Fitting a nanobody to a charged helical face of an SIS domain

How do you grip a protein surface where acidic and basic side chains sit side by side, with small hydrophobic residues between them? A charge that suits one neighbour may repel the next, and covering a polar group means paying for the water it loses. That is the problem posed by this mostly helical site on an SIS domain-containing protein from unclassified Elusimicrobiota. Every structure and every effect on binding here comes from computation, not measurement.

The target: MSNVDKNVFIKDYFGNIKSVLDNIPIEKVVSVISLLEESYQDKRQIFIAGNGGSASTASHMANDFMMGVAKKRDRGFKAISLSDSNSIITAVANDNSYEEIFSAQLVELGNKDDILIVFSGSGNSPNIVRVVEMAKKIKIKTIAFLGRNGGDVGKIADLCIVVPAEDYGPIEDIHLIFDHLITSYFLKTTIK

The starting nanobody: QVQLQESGGGLEQAGDSLRLSCAASGLTFSKYDMGWFRQAPGKEREFVAYILASKNFTYYTNSVKGRFTISRDNAKNTVYLQMNSLKPEDTAVYYCARDRPRSGSTPFDDQLYWGQGTQVTVSS

Modelled complex:
Amino acid sequence: MSNVDKNVFIKDYFGNIKSVLDNIPIEKVVSVISLLEESYQDKRQIFIAGNGGSASTASHMANDFMMGVAKKRDRGFKAISLSDSNSIITAVANDNSYEEIFSAQLVELGNKDDILIVFSGSGNSPNIVRVVEMAKKIKIKTIAFLGRNGGDVGKIADLCIVVPAEDYGPIEDIHLIFDHLITSYFLKTTIK
Amino acid sequence: QVQLQESGGGLEQAGDSLRLSCAASGLTFSKYDMGWFRQAPGKEREFVAYILASKNFTYYTNSVKGRFTISRDNAKNTVYLQMNSLKPEDTAVYYCARDRPRSGSTPFDDQLYWGQGTQVTVSS
């Protein structure tokens, strides 16, 4: 490791976040919000999945959508994180494969016109690819928050936002910003 | 060239059983995920059952769970759908489908390849 100046490192990290934010395609964020408005009005379920840090983001968004939105509206989203049950994840991984840990849940719980949201920095994690493929088969609409070049998920999801960054830290920072941005929209606007 | 030929459809009474078969030619069958979809008159084609190329892992739409069983015989290049406890709402044209290969290919071919379909009619 080189002798990196801490001040320079910190400023460069923040500068990278600012630059990445400047390049987020706002029209795609609007499309995501519009789809979620429709699903809210139609009382559709929202399934959310991710691995590692993105599993934590999936859990966070499910809470924000269900309990957070309910603070200002007559109800929250029917938001469910597929990353939350250790017993289900380990059972599917042990009995079938780790590739299927999200797909197996989606098939059991999901209905046509529900929403699947995935968080994947690479867009190539096999269990994320599999759950998006399954969503398409059962006519669940897909929203993908990605990074880098969007990977395989970027080729198949209905709506994609690819964070234009290479490092997973900044990518995952921006993914959480999307959670709070969308939640804030629903908290600060009312259904008339 | 992949060719899928469904067979075994027919007219049945509610509560009866029926077994559909789908013979595949022109492919290395063991590498492909396979499935059954159905289309009732005036409705969209809908997912029924799916069987992965790897292992015997299967998926079912909720309305057929416990009644339908998908299976495959790789030696015969054939996928089956055993349909028990038939209901009038099971009336549809049933299509066999091939998905992408599970090994060594491009990341995605998101188009399913379909058979010709076989009619299943269930009277009350």
């Amino acid at each position: 490791m080189s002798n990196v100046d801490k001040n320079v490192f910190i400023k460069d990290y923040f500068g990278n976040i600012k630059s990445v934010l400047d390049n987020i395609p706002i029209e795609k964020v609007v499309s995501v919000i519009s789809l979620l408005e429709e699903s809210y009005q139609d009382k559709r379920q929202i399934f959310i999945a991710g691995n590692g840090g993105s599993a934590s983001t999936a859990s966070h968004m499910a809470n924000d959508f269900m309990m957070g939105v309910a603070k200002k509206r007559d109800r929250g989203f029917k938001a469910i994180s597929l990353s939350d049950s250790n017993s289900i994840i380990t059972a599917v991984a042990n009995d079938n494969s780790y590739e299927e840990i999200f797909s197996a849940q989606l098939v059991e719980l999901g209905n046509k016109d529900d929403i699947l949201i995935v968080f994947s920095g690479s867009g190539n994690s096999p269990n994320i690819v599999r759950v998006v493929e399954m969503a398409k088969k059962i006519k669940i609409k897909t929203i993908a928050f990605l990074g880098r070049n969007g990977g395989d998920v970027g080729k198949i999801a209905d709506l994609c936002i690819v964070v234009p960054a290479e490092d997973y830290g900044p990518i995952e920072d921006i993914h959480l910003i999307f959670d709070h941005l969308i939640t804030s929209y629903f908290l600060k606007t009312t259904i008339k | 060239q992949v060719q899928l030929q469904e067979s075994g459809g027919g007219l049945e009474q509610a509560g009866d059983s029926l077994r559909l078969s789908c013979a595949a030619s022109g492919l290395t069958f063991s590498k492909y995920d396979m499935g059954w979809f159905r289309q009732a008159p005036g409705k969209e084609r809908e997912f029924v059952a799916y069987i992965l190329a790897s292992k015997n892992f299967t998926y079912y739409t909720n309305s057929v769970k416990g009644r339908f069983t998908i299976s495959r015989d790789n030696a015969k290049n054939t996928v089956y759908l055993q349909m028990n406890s038939l209901k009038p709402e099971d009336t549809a044209v049933y299509y066999c489908a091939r998905d992408r290969p599970r090994s060594g290919s491009t990341p995605f071919d998101d188009q399913l390849y379909w058979g010709q379909g076989t009619q299943v009619t269930v009277s009350s």

Numbering runs sequentially along each chain, not by an antibody scheme. At the start, the binder's CDR2 lies against target N96, E100 and nearby helical residues, its CDR3 faces target R130, E133 and I156, and its framework reaches target E108, K137 and K139. Each variant is made from the best design so far and compared with it. Changes always refer to the binder.

Suppose Y50->S is introduced into CDR2. What happens to binding? Prediction: probably little change at all. The tyrosine rests against target K137, which the small serine only grazes, while binder R100 gains some packing on target E133. The tyrosine's contact seems to be worth little, or is offset. The starting design stays.

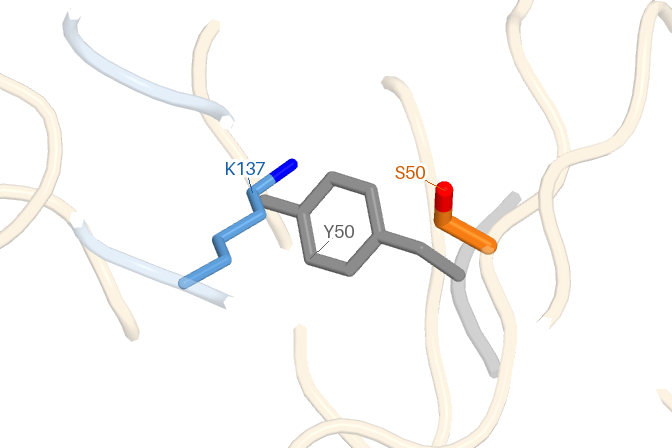
Y50->S beside target K137, with the old side chain gray, the new one orange and target residues blue. In every panel, a dashed line is a polar contact in that particular model; the text goes by what most predictions agree on, which may be fewer bonds.

What verdict would you give R102->I, in CDR3? Prediction: very unfavourable; binding falls sharply. The arginine lies against target R130 despite their shared charge, as flat guanidinium groups can. With isoleucine, the model finds no reliable placement for the binder. A short, branched hydrocarbon may be a poor substitute in such polar surroundings.

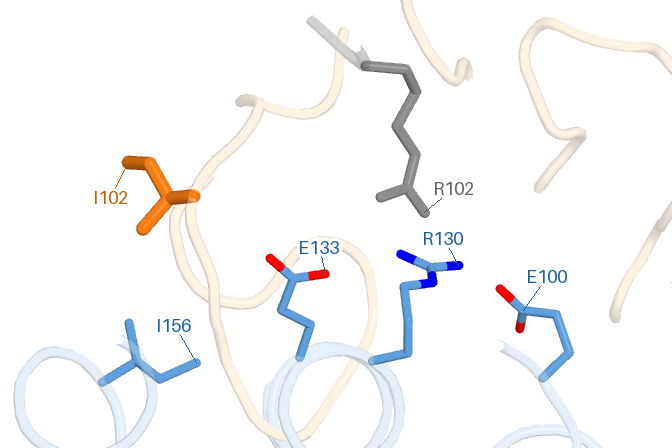
R102->I laid onto the earlier pose, with target E100, R130, E133 and I156.

Does L52->Q, in CDR2, leave binding intact? Prediction: no, it impairs binding severely. Leucine packs against target E100, and with glutamine the docking becomes uncertain. A glutamate has a nonpolar stem beneath its charged tip, so leucine may cover it better than an amide that needs hydrogen-bond partners.

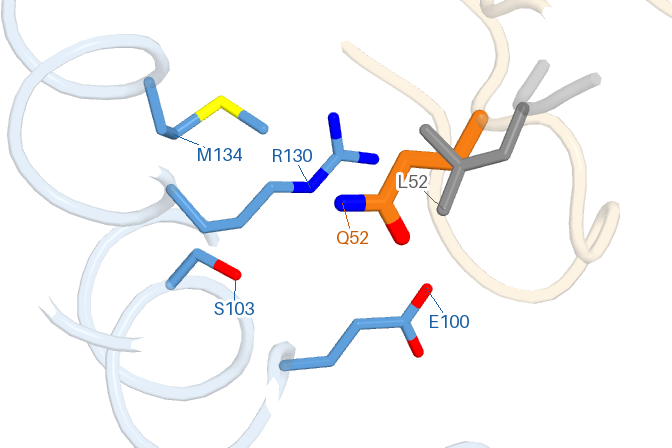
L52->Q with target E100, S103, R130 and M134.

Is G104->S + P107->G + L112->D, all in CDR3, something I'd regret ordering? Prediction: probably; binding gets much worse. Binder G104 and L112 have no lasting contact with the target, and P107 only brushes target D152 and K155, yet the variant has no dependable binding mode. Lost contacts hardly explain that. Replacing a glycine and a proline may reshape the loop, but no single change can be blamed.

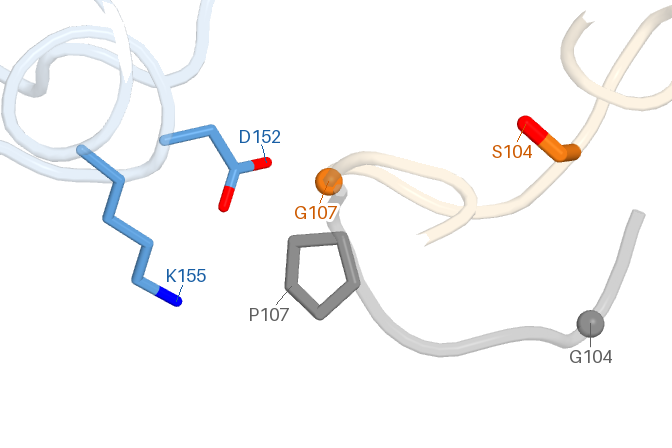
P107->G and G104->S with target D152 and K155.

Does Y50->W weaken or strengthen the association? Prediction: it strengthens it greatly. Like tyrosine, tryptophan lies against target K137, but its broader, electron-rich ring plausibly makes a better seat for the lysine's chain and charge. CDR3 adjusts too. Binder R102 gains a salt bridge to target E133, binder D110 meets target I156, and binder R100 no longer crowds target R130, although binder F108 leaves target E133. This becomes the best design so far, and W50 is carried forward.

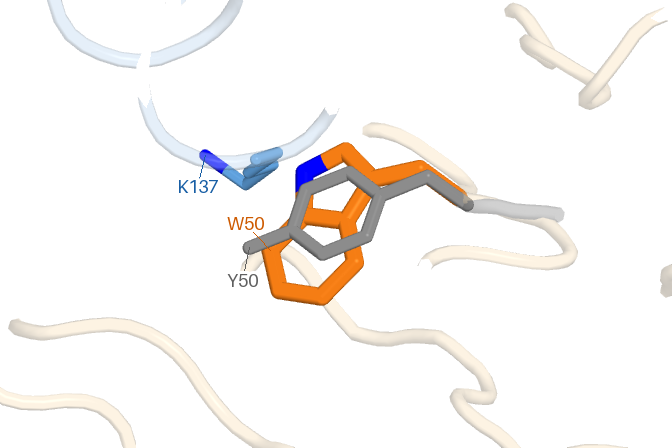
Y50->W beside target K137.

Suppose we now introduce R102->Y. What happens? Prediction: binding would probably weaken a great deal. The arginine sits near the positive target residues R130 and K137, but it packs on the first and pairs with target E133. Tyrosine instead packs against target D152 and hydrogen bonds to it, while binder F108 loses target D152 and K155. Here the new contact apparently fails to repay those losses.

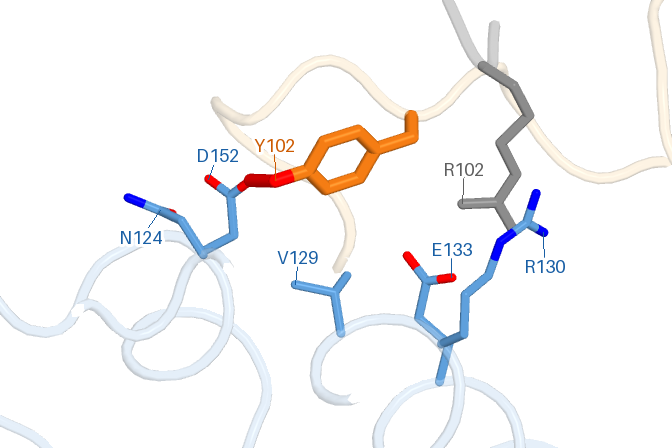
R102->Y with target N124, V129, R130, E133 and D152.

What is your verdict on L52->F? Prediction: unfavourable; binding goes far down. Leucine's packing on target E100 gives way to a complex the model cannot settle. Phenylalanine is hydrophobic too, so taken with the glutamine result, this suggests that size and shape matter here as well as polarity.

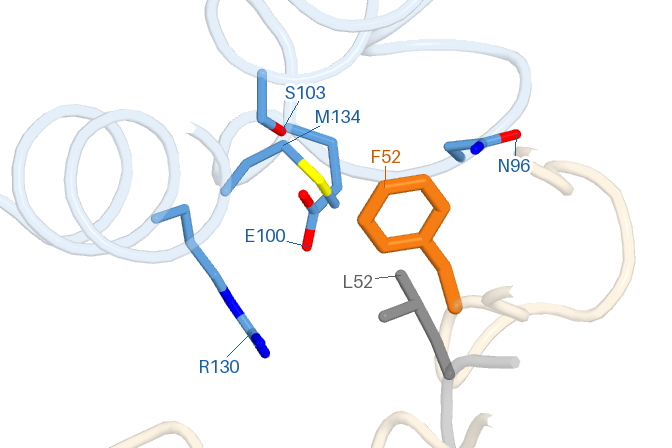
L52->F with target N96, E100, S103, R130 and M134.

Does binding survive R102->H intact? Prediction: no, it is impaired. Shorter and mostly neutral, histidine scarcely reaches target R130 and forms no salt bridge with target E133. Binder R100 again comes close to the like charge of target R130, and binder F108 loses target K155. Arginine's reach and charge both seem useful in this loop.

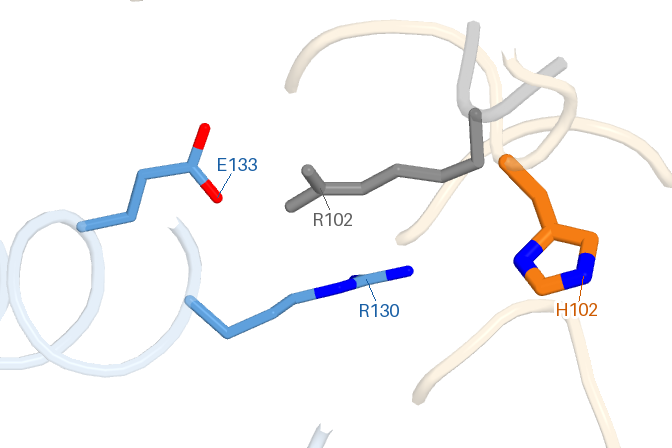
R102->H with target R130 and E133.

Would I regret ordering R102->S? Prediction: probably; binding gets worse. Serine keeps no regular contact with the target, so the packing on target R130 and the pairing with target E133 both go. Once more, binder R100 ends up near target R130. Removing one awkward positive charge seems to gain little when another moves in.

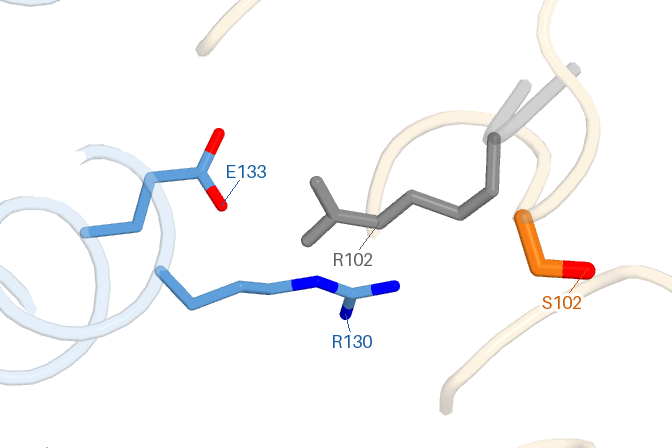
R102->S with target R130 and E133.

Does R102->E strengthen the association or weaken it? Prediction: it weakens it drastically. With target R130 and K137 nearby, reversing the charge looks reasonable, but no convincing complex emerges. Remember that arginine's salt-bridge partner is target E133, which a glutamate would presumably repel.

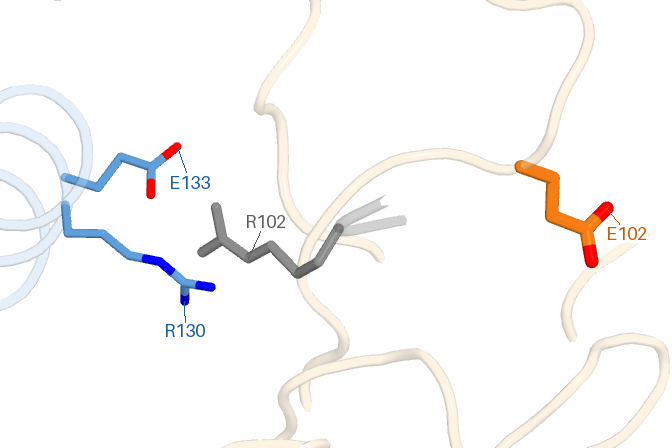
R102->E laid onto the earlier pose, with target R130 and E133.

Suppose CDR2 receives L52->D + F57->R + Y59->V. What becomes of binding? Prediction: it would likely weaken severely. Binder L52 covers target E100 and binder F57 rests on target N96. Binder Y59 hydrogen bonds to target E100 and spreads over target S103, A104, V107 and M134. With all three replaced, the binder has no assured position. An acid beside a glutamate and the loss of two rings are all plausible causes, which this variant cannot separate.

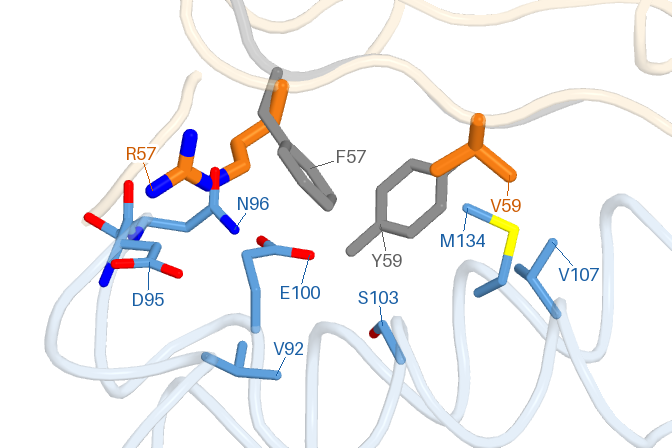
Y59->V and F57->R laid onto the earlier pose, with target V92, D95, N96, E100, S103, V107 and M134.

How would you judge W50->Y + F108->Y + D110->E? Prediction: unfavourable; binding drops steeply. Position 50 still meets target K137. In CDR3, however, F108's packing on target D152, K155 and I156 dwindles to glancing contact with target E133 and D152, and E110 hardly reaches target I156, where D110 packed. Binder R102 also trades target E133 for target E99. Undoing the tryptophan could explain much of the loss, so the other two changes cannot be judged individually.

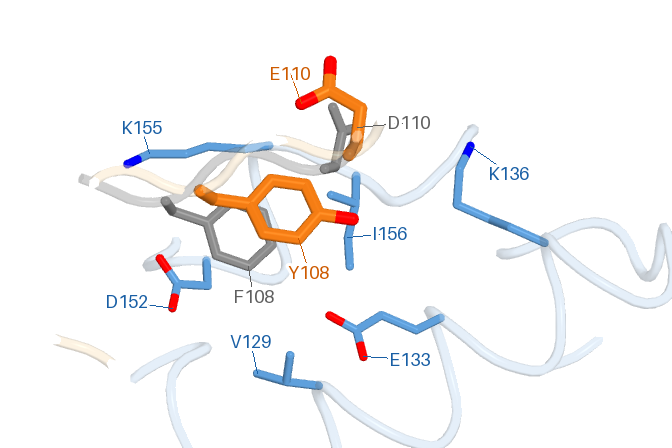
F108->Y and D110->E with target V129, E133, K136, D152, K155 and I156.

Does R102->T leave binding intact? Prediction: no, it is badly impaired. Threonine holds on to neither target R130 nor target E133. Binder F108 also loses target K155, and binder D110 loses target I156, despite a new salt bridge from framework E44 to target K112. That wider loosening of CDR3 may be why threonine fares worse than serine.

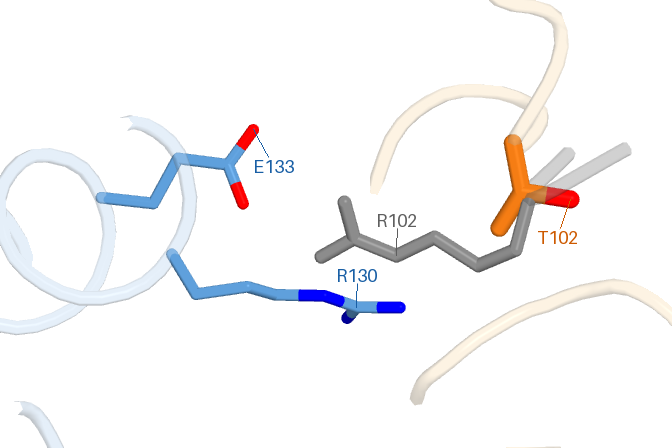
R102->T with target R130 and E133.

Is F57->M, in CDR2, an order I'd regret? Prediction: no, it improves binding. Phenylalanine packs on target N96, whereas methionine packs on both target N96 and E100. Its flexible chain probably follows this surface better than a rigid ring, enough to outweigh binder F108 losing target K155. The best design so far now carries W50 and M57.

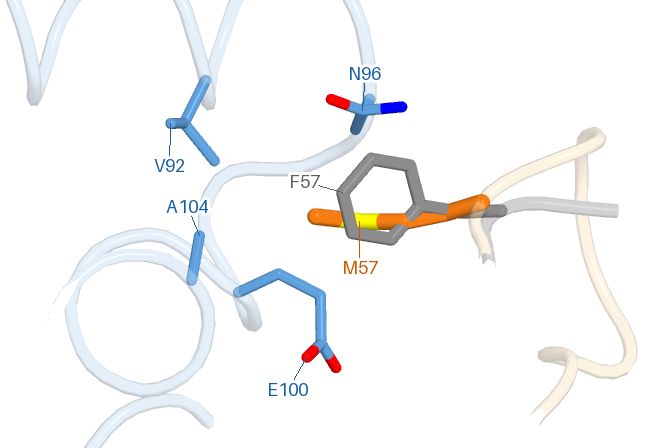
F57->M with target V92, N96, E100 and A104.

With M57 in place, does R102->Y weaken or strengthen the association? Prediction: it weakens it markedly. Arginine's contacts with target R130 and E133 are exchanged for a light touch on target V129 and E133. Binder R100 loses its own salt bridge to target E133, binder F108 shifts from target D152 to K136, and binder D110 leaves target I156. The ring seems to unsettle the loop without finding a seat.

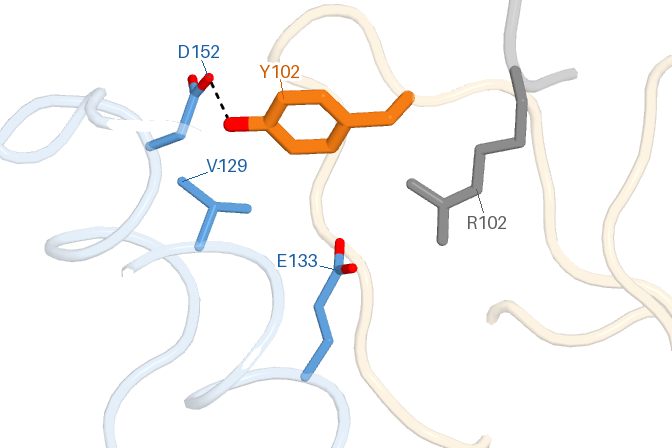
R102->Y with target V129, E133 and D152, the old binder laid onto the new pose.

Suppose CDR3 receives D99->Q + R102->Y + Q111->R. What happens to binding? Prediction: it would likely improve. Binder D99, which by now sits near the like charge of target E133, becomes a neutral glutamine that hydrogen bonds to target K137. Tyrosine packs on target P126, V129 and D152, and hydrogen bonds to target D152 and the backbone of target N124. Binder F108 regains target K155, though binder R100 loses its salt bridge to target E133. Neither residue at binder position 111 keeps contact with the target.

Since tyrosine alone is predicted to hurt, the difference lies with one or both of its companions. Perhaps removing an acid makes the arginine's charge dispensable and lets the ring settle, but the two are never tested apart. All three changes join the best design so far.

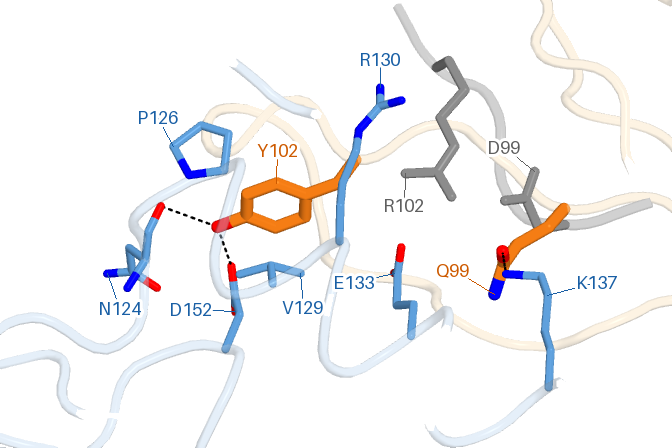
R102->Y and D99->Q with target N124, P126, V129, R130, E133, K137 and D152, the old binder laid onto the new pose.

What verdict would you give Y59->K, in CDR2? Prediction: unfavourable; binding goes down sharply. Lysine could in principle pair with target E100, tyrosine's hydrogen-bond partner, but the model no longer docks the binder with any certainty. A thin, charged chain is probably poor cover for target S103, A104, V107 and M134, where the ring lies.

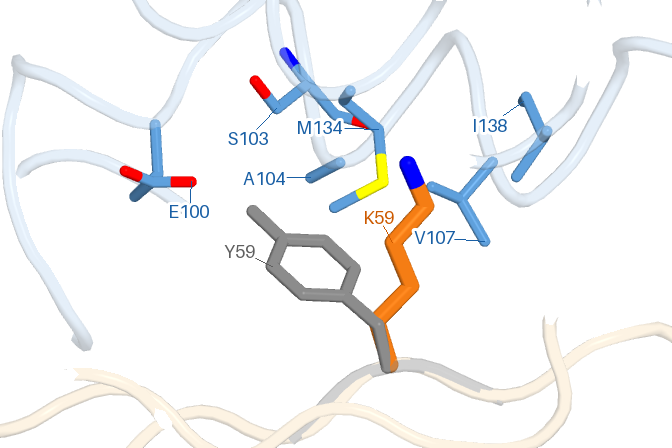
Y59->K laid onto the earlier pose, with target E100, S103, A104, V107, M134 and I138.

The best design overall therefore carries Y50->W + F57->M + D99->Q + R102->Y + Q111->R. It is predicted to bind far better than the start, with a confidently modelled interface.

Its sequence: QVQLQESGGGLEQAGDSLRLSCAASGLTFSKYDMGWFRQAPGKEREFVAWILASKNMTYYTNSVKGRFTISRDNAKNTVYLQMNSLKPEDTAVYYCARQRPYSGSTPFDDRLYWGQGTQVTVSS

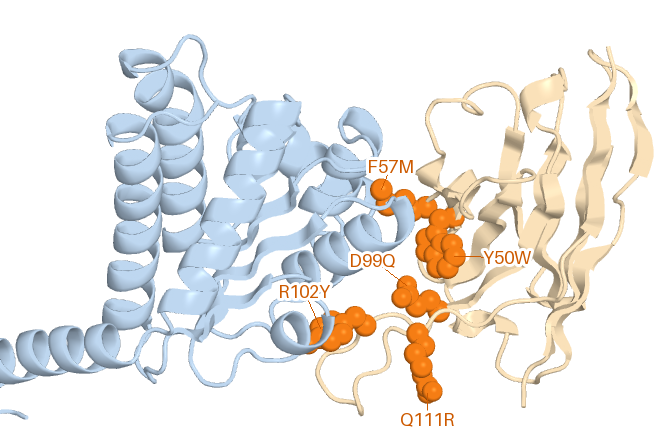
The whole final complex, with the target pale blue, the binder pale orange and side chains that differ from the start as orange spheres.

So what does this target want? The predictions favour tryptophan at binder position 50 against target K137, which framework F37 and F47 also cover. Around target N96 and E100, they favour leucine at binder position 52 and flexible methionine at 57, with tyrosine at 59 supplying both a hydrogen bond and cover for the neighbouring nonpolar patch. The final model also keeps binder F108 and D110 on target I156, and has salt bridges from binder E44 to target K112 and K139, binder K65 to target E108, and binder D110 to target K136, though none of these binder residues is tested alone.

At binder position 102, the predictions favour arginine over every lone replacement tried, and tyrosine only in the company of Q99 and R111. They argue against small, branched or acidic residues there, glutamine or phenylalanine at 52, lysine at 59, and the combined replacement of G104, P107 and L112. On this mixed surface, they reward side chains that lie along the target's charged residues, and a CDR3 whose changes are judged together.